A nanobody against a DUF7660 domain-containing protein

Target, the DUF7660 domain-containing protein from Nostocales: MKNIFTGDELVEYARTINSKEEFEHFLKCLIQDYKENKNEWENADLSLYLDGLAKFTVDMSGYYSNLNEDINVNDITWRIVAEMLLAASVYGN
Starting nanobody, numbered sequentially along the chain: QVQLQESGGGLVQAGGSLRLSCAASGSNFRRYAMGWYRQAPGKQRELVAVIRDEITDYADSVKGRFTISRDNAKNTVYLQMDSLRPEDTAVYYCNARHLSVSFLQYWGQGTQVTVSS

The structures are computed, and every effect described here rests on how a structure prediction model scores the interface, not on a measurement.

1. Q: The first mutant carries one swap, Leu99Phe, in CDR3. In the starting design Leu99 only grazes the target's Asp8. What does a larger, aromatic side chain do here?

A: The swap is expected to help, and Phe99 enters the working design. The contacts don't explain why: Phe99 has no lasting contact with the target, and the binder's Asn28 loses its hydrogen bond to target Glu42. Any benefit may be indirect, but the model doesn't show how.

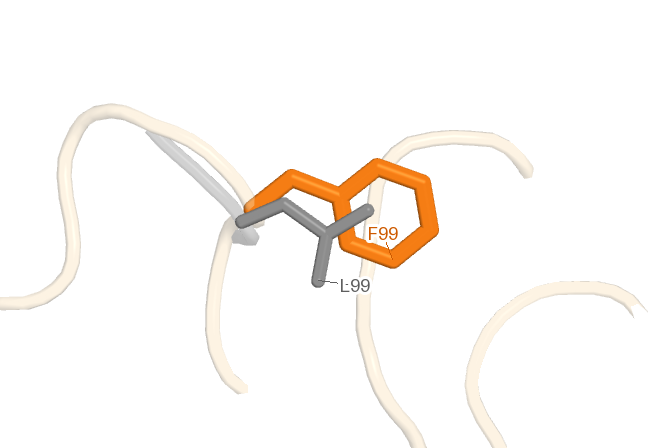
Close-up of Leu99Phe, with the old side chain in gray and the new one in orange; no target residue is close enough to be drawn. Each close-up shows one of several predicted models, with close polar atoms joined by dashes; the text follows the consensus of the predictions, so the two can differ.

2. Q: Next comes His98Lys, also in CDR3. His98 hydrogen-bonds to the target's Glu42 and packs against its Val90. Lysine brings a full positive charge close to an acidic residue. Is that a good trade?

A: It is expected to hurt badly, so His98 stays. The model can't place Lys98 with confidence, which leaves no new contacts to read. A likely reason is that histidine serves both neighbors, the acid and the greasy valine, while lysine offers charge but a poorer match to Val90.

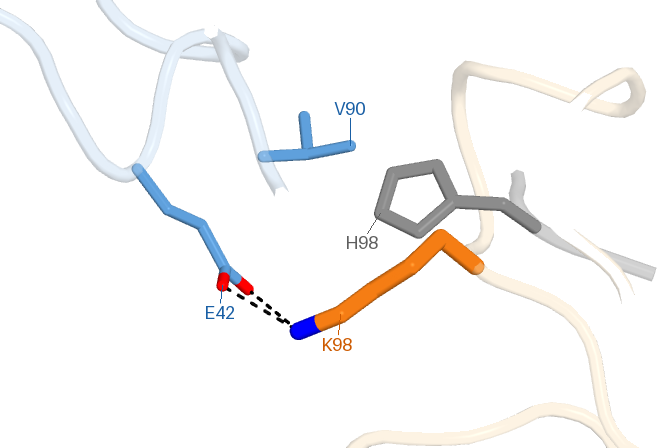
Close-up of His98Lys beside the target's Glu42 and Val90.

3. Q: This mutant joins two CDR3 swaps, Ser100Arg + Tyr106Leu. Ser100 packs on the target's Glu40, and Tyr106 packs on its Tyr63. What might a long basic residue and a smaller greasy one change?

A: Together they are expected to help, and both are kept. Arg100 forms salt bridges with target Asp33 and Glu40, while Leu106 packs on Tyr63 and Asn66. Leu104 of the binder gains packing on Tyr91, though Val101 loses Leu86 and Phe103 loses its backbone hydrogen bond to Tyr63. Opposite charges probably favor Arg100, but the pair doesn't show how the benefit divides.

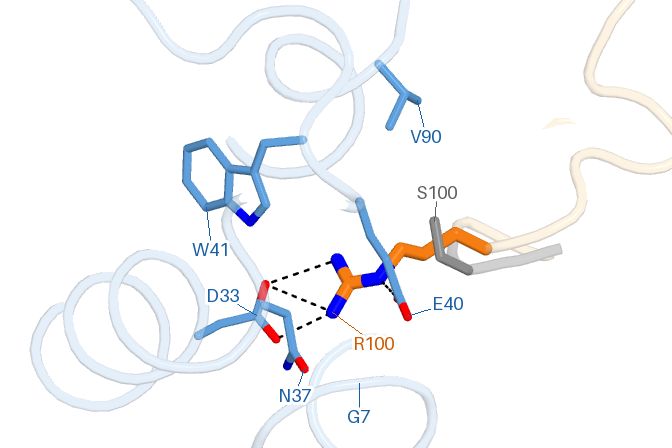
Close-up of Ser100Arg, with the target's Asp33, Glu40 and Trp41 among the residues drawn.

4. Q: Now CDR1, with Asn28Ser + Arg31His. In the working design Asn28 packs on the target's Asn93, and Arg31 packs on its Glu42. Does trimming one and softening the charge of the other matter?

A: Hardly: the mutant is expected to perform about as well as its parent, and neither swap is carried forward. Ser28 makes only light contact with Asn93, whereas His31 still packs on Glu42. Keeping that second contact may be why so little changes.

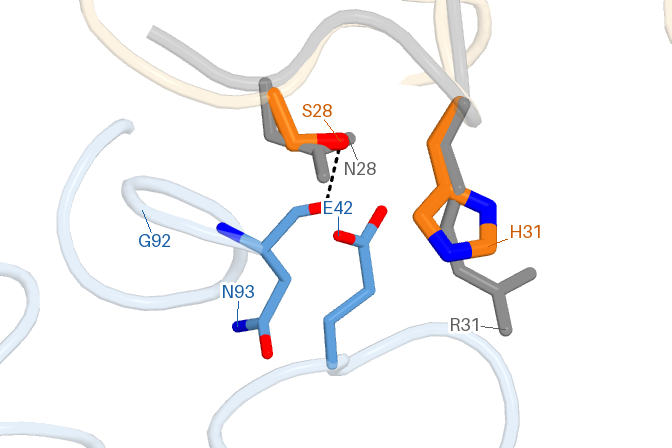
Close-up of Asn28Ser + Arg31His near the target's Glu42, Gly92 and Asn93.

5. Q: Three swaps arrive at once, Ser27Asp + Asn28Ser in CDR1 and Arg52Lys in CDR2. Ser27 lightly touches the target's Tyr91 and Gly92, Asn28 packs on Asn93, and Arg52 has no lasting contact. What does the set do?

A: It is expected to help, and all three swaps join the working design. Asp27 packs on target Tyr91, and its side chain hydrogen-bonds to the backbone of Gly92. The side chain of Ser28 does the same with the backbone of Asn93. Lys52 still reaches nothing. The new polar contacts plausibly contribute, but no single swap can claim the result.

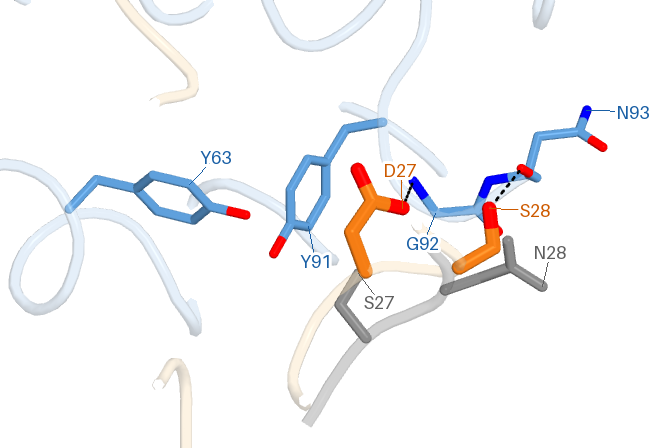
Close-up of Ser27Asp + Asn28Ser near the target's Tyr63, Tyr91, Gly92 and Asn93.

6. Q: Consider Asp27Tyr + Phe99Gln. Asp27 holds Tyr91 and the backbone of Gly92 on the target, while Phe99 has no lasting contact. Can an aromatic ring replace the acid while a polar residue replaces the phenylalanine?

A: As a pair, they are expected to hurt, and the working design is unchanged. Yet Tyr27 packs on three target residues, Lys55, Tyr91 and Gly92, while Gln99 touches nothing steadily. The losses lie elsewhere: Val2 leaves Tyr63, Gln105 leaves Leu67, and Phe103 trades Val11 for Phe56. Which swap causes this remains open.

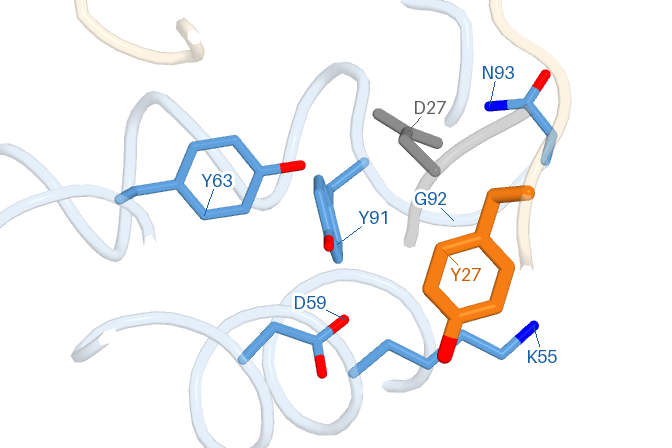
Close-up of Asp27Tyr, with the target's Lys55, Tyr91 and Gly92 among the residues drawn.

7. Q: What if two positions return to their starting residues, through Asp27Ser + Leu106Tyr? Asp27 still contacts target Tyr91 and Gly92, and Leu106 packs on Tyr63 and Asn66.

A: A large loss is predicted; the mutant is expected to hurt badly and is dropped. Ser27 only brushes target Asn93, and Tyr106 only brushes Tyr91. Arg100 gains packing on Trp41, but Val2 loses Asp59 and Tyr63, and Gln105 loses Leu67. The bulkier, more polar tyrosine probably fits less well where Leu106 sat, though the swap at 27 may share the blame.

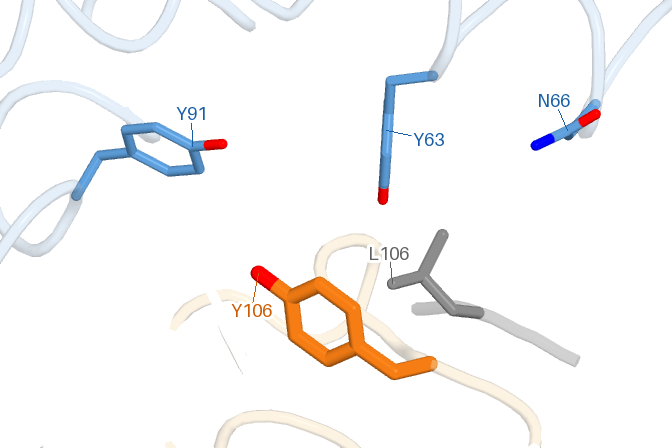
Close-up of Leu106Tyr beside the target's Tyr63, Asn66 and Tyr91.

8. Q: Here the swaps are Arg30Ser + Leu106Ile. Arg30, in CDR1, barely reaches the target's Asn93; Leu106 packs on Tyr63 and Asn66. Isoleucine is as greasy as leucine and about the same size, so does it serve as well?

A: The mutant is expected to hurt badly, and neither swap is kept. Ile106 keeps Asn66 but loses Tyr63, and Ser30 touches nothing steadily. Asp27 also loses both of its target contacts, and Phe103 loses Val11. The different shape of isoleucine may matter, but Arg30Ser clouds the reading.

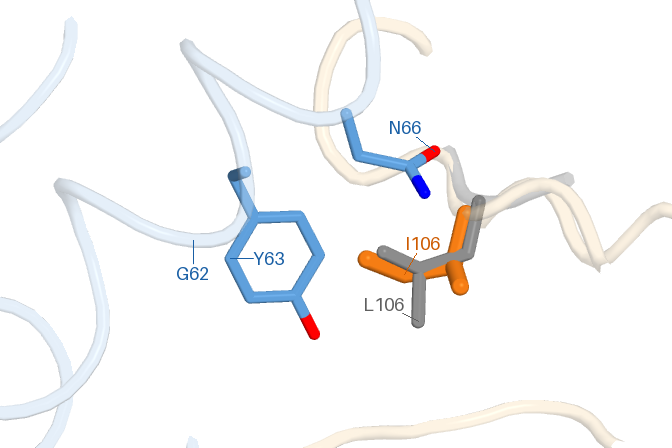
Close-up of Leu106Ile beside the target's Gly62, Tyr63 and Asn66.

9. Q: Three CDR1 swaps come next, Asp27Tyr + Arg31His + Tyr32Asn. Asp27 contacts target Tyr91 and Gly92, Arg31 packs on Glu42, and Tyr32 sits lightly against Tyr63 and Tyr91. What happens when all three change?

A: This combination is expected to hurt, so the working design keeps its CDR1. Tyr27 packs on target Tyr91 alone, His31 stays on Glu42, and Asn32 makes no lasting contact. Replacing an aromatic residue with a small polar one near two target tyrosines could be costly, but the three effects can't be separated.

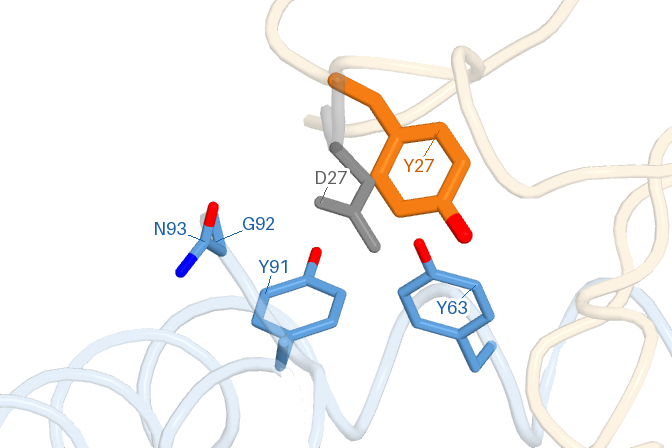
Close-up of Asp27Tyr near the target's Tyr63, Tyr91, Gly92 and Asn93.

10. Q: Back in CDR3, the mutant is His98Trp + Phe103Lys. His98 bonds to target Glu42 and packs on Val90. Phe103 packs among Val11, Glu83, Leu86 and Ala87. How does the site take a large ring at one position and a charge at the other?

A: Poorly: the pair is expected to hurt badly, and both original residues remain. The model places neither new side chain with confidence. Lysine's charge is likely a poor match for the mostly greasy surroundings of Phe103, even with Glu83 nearby. How much Trp98 adds to the damage is unknown.

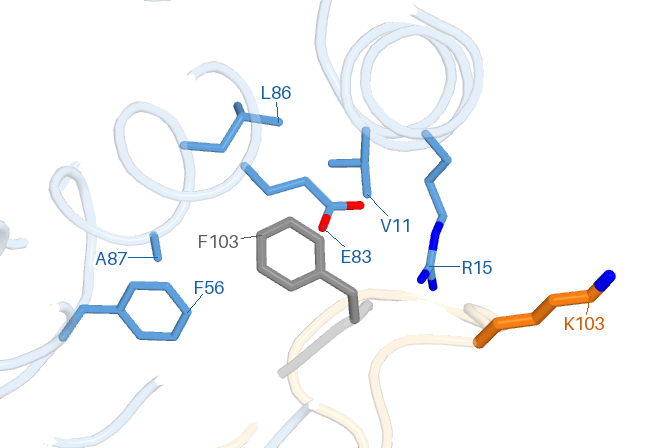
Close-up of Phe103Lys, laid onto the earlier design's pose, with the target's Val11, Phe56, Glu83, Leu86 and Ala87 among the residues drawn.

11. Q: Asp27Tyr appears again, now as Asp27Tyr + Phe29Tyr. Asp27 has its contacts with target Tyr91 and Gly92; Phe29 has no lasting contact. Does tyrosine at 27 fare differently in this company?

A: This time the mutant is expected to help, and both tyrosines enter the working design. Tyr27 packs on the target's Lys55, Tyr91 and Gly92, and Tyr29 lightly touches Tyr63. The broad aromatic side chain at 27 probably offers more surface than aspartate, but the share due to Tyr29 isn't isolated.

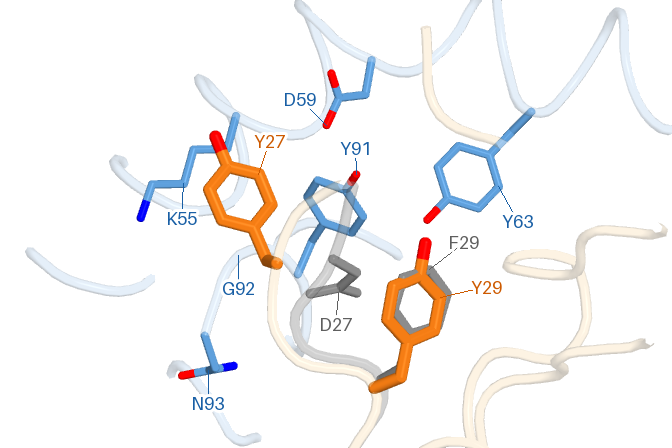
Close-up of Asp27Tyr + Phe29Tyr, with the target's Lys55, Tyr63, Tyr91 and Gly92 among the residues drawn.

12. Q: A single swap, Leu106Val, asks how much one small step in size matters. Leu106 packs on target Tyr63 and Asn66.

A: A great deal, it seems: the swap is expected to hurt badly, and Leu106 stays. Val106 keeps Tyr63 but loses Asn66. Phe103 gains Phe56 and the backbone of Gln105 bonds to Asn66, yet Val2 loses Asp59, Gly62 and Tyr63. The shorter side chain probably fills the site less well, and here no second swap confuses the result.

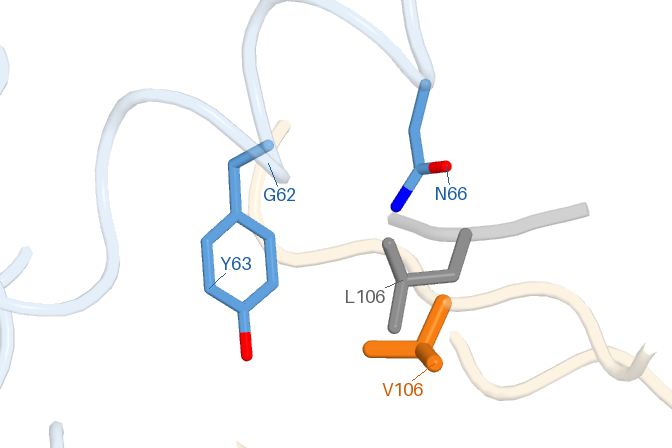
Close-up of Leu106Val beside the target's Gly62, Tyr63 and Asn66.

13. Q: Now the charges move, with Tyr27Arg + Arg100Asp. Tyr27 packs on target Lys55, Tyr91 and Gly92; Arg100 pairs with Asp33 and Glu40. What follows?

A: The double swap is expected to hurt badly and is not carried on. Neither new side chain has a confident position. Like charges offer a plausible reason at both places, with Arg27 near the target's Lys55 and Asp100 near its Asp33 and Glu40, but the two swaps are not tested apart.

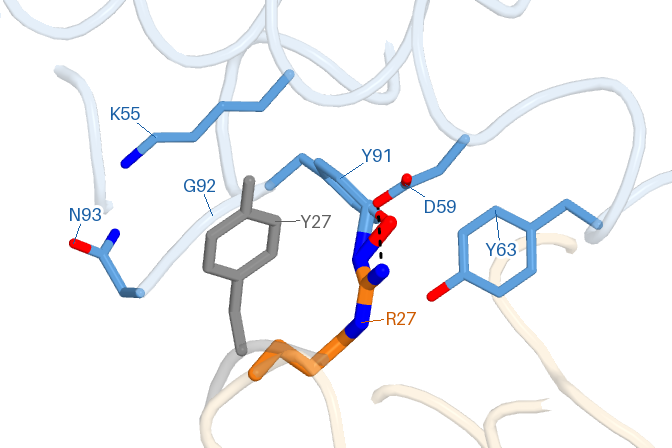
Close-up of Tyr27Arg, with the target's Lys55, Tyr91 and Gly92 among the residues drawn.

14. Q: A neutral alternative at 100 comes in Ser28Leu + Arg100Asn. Ser28 barely touches target Asn93, while Arg100 holds its salt bridges to Asp33 and Glu40. Is a polar side chain without charge enough?

A: The mutant is expected to hurt, and Ser28 and Arg100 stay. Asn100 keeps a hydrogen bond to Glu40 but no contact with Asp33, and Leu28 only grazes Tyr63. There are gains: Gln1 packs on Gly62, Arg30 bonds to Asn93, and Arg31 forms a salt bridge with Glu40. They don't appear to make up for the lost charge pairing, though Leu28 may also play a part.

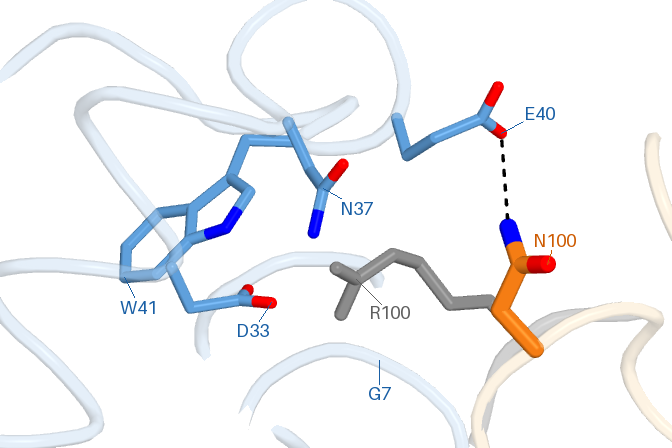
Close-up of Arg100Asn, with the target's Asp33, Glu40 and Trp41 among the residues drawn.

15. Q: What does the hydroxyl of Ser102 in CDR3 contribute? The swap is Ser102Ala, at a position that lightly touches the target's Val11.

A: Very little, by this prediction. The swap is expected to leave the design about where it was, and Ser102 is retained. Ala102 keeps the same light touch on Val11, which fits a position where the hydroxyl does no important work.

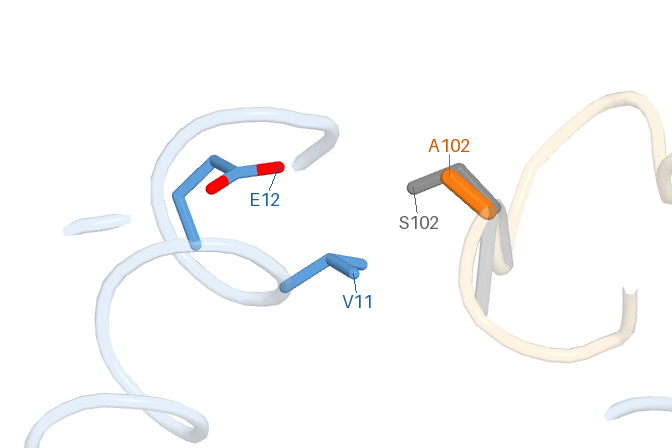
Close-up of Ser102Ala beside the target's Val11 and Glu12.

16. Q: Position 27 returns alone, as Tyr27Pro. Tyr27 packs on target Lys55, Tyr91 and Gly92. Can a compact, rigid residue stand in?

A: It is expected to hurt, so Tyr27 remains. Pro27 still packs on Tyr91 and Gly92 but no longer reaches Lys55. The smaller side chain, without an aromatic ring, probably covers less of the target, and as a lone swap it ties the loss to this position.

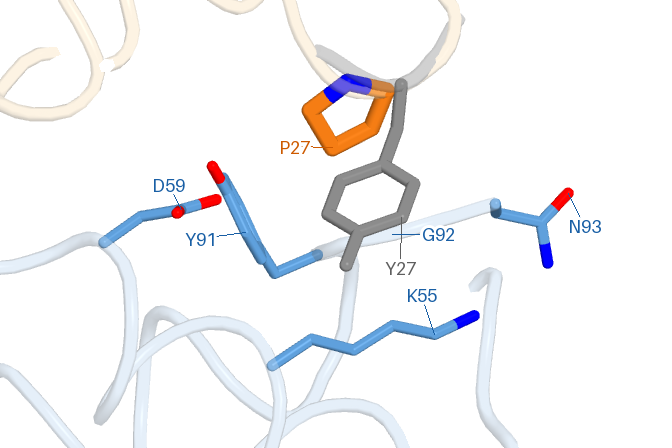
Close-up of Tyr27Pro, with the target's Lys55, Tyr91 and Gly92 among the residues drawn.

17. Q: Two modest-looking swaps are paired, Tyr29Phe + Ser102Thr. Tyr29 lightly touches target Tyr63, and Ser102 lightly touches Val11. One loses a hydroxyl, the other gains a methyl group. Do such small changes count?

A: They do here: the pair is expected to hurt badly, and neither is adopted. Phe29 has no lasting contact, and Thr102 still only grazes Val11. Around them, Val2 loses Gly62 and Tyr63, and Phe103 exchanges Val11 for Phe56. The extra bulk at 102 may disturb the neighboring Phe103, but Tyr29Phe could be responsible too.

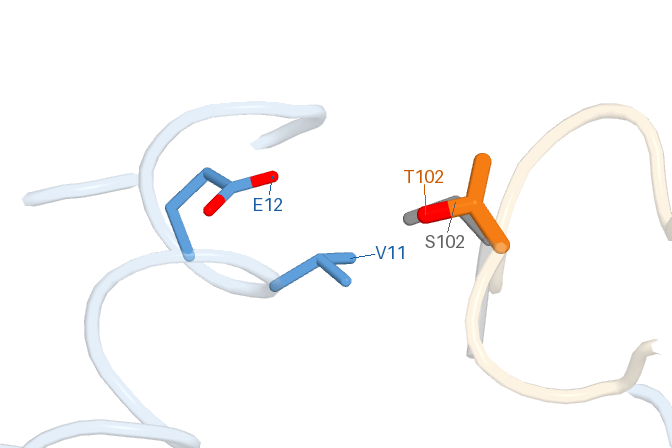
Close-up of Ser102Thr beside the target's Val11 and Glu12.

The best design overall is the mutant from the eleventh trial. It differs from the start by Ser27Tyr, Asn28Ser, Phe29Tyr, Arg52Lys, Leu99Phe, Ser100Arg and Tyr106Leu. It is predicted to be far better than the starting design, with a confidently modelled interface.

Final design: QVQLQESGGGLVQAGGSLRLSCAASGYSYRRYAMGWYRQAPGKQRELVAVIKDEITDYADSVKGRFTISRDNAKNTVYLQMDSLRPEDTAVYYCNARHFRVSFLQLWGQGTQVTVSS

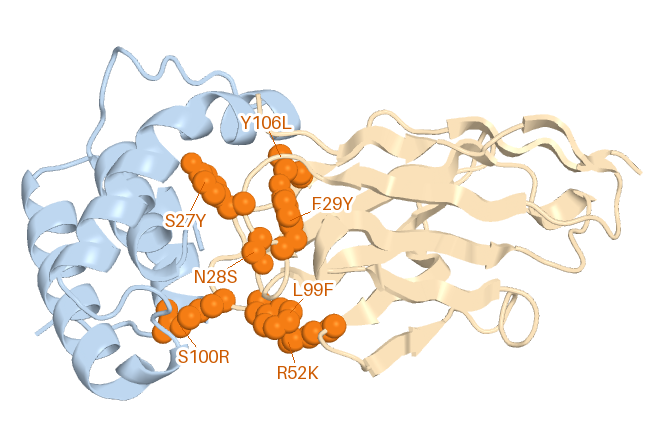
The whole final complex, with the target in pale blue, the binder in pale orange, and the side chains that differ from the start as orange spheres.

What does this target want from a binder? The predictions favor a CDR3 that carries most of the interface, with CDR1 and the start of the chain in support. At 106 they favor leucine: valine alone is expected to cost a lot, and isoleucine and tyrosine also fare badly, though each came with another swap. At 103 an aromatic, greasy side chain suits the patch of Val11, Leu86 and Ala87, and a charge there is best avoided. At 100 arginine suits the acidic pair Asp33 and Glu40; asparagine and aspartate both appear in weaker mutants, but never alone. Histidine at 98 is worth keeping beside Glu42 and Val90, since lysine alone is expected to hurt badly.

In CDR1, tyrosine at 27 covers Lys55, Tyr91 and Gly92, and proline is a poorer substitute. Tyrosine's value still depends on its company, because two mutants that brought it in alongside other swaps were expected to do worse. Position 102 tolerates alanine, while threonine is doubtful. Finally, watch the binder's Val2: in several of the weaker mutants it loses its packing on Tyr63, so a swap may do its harm some distance from where it is made.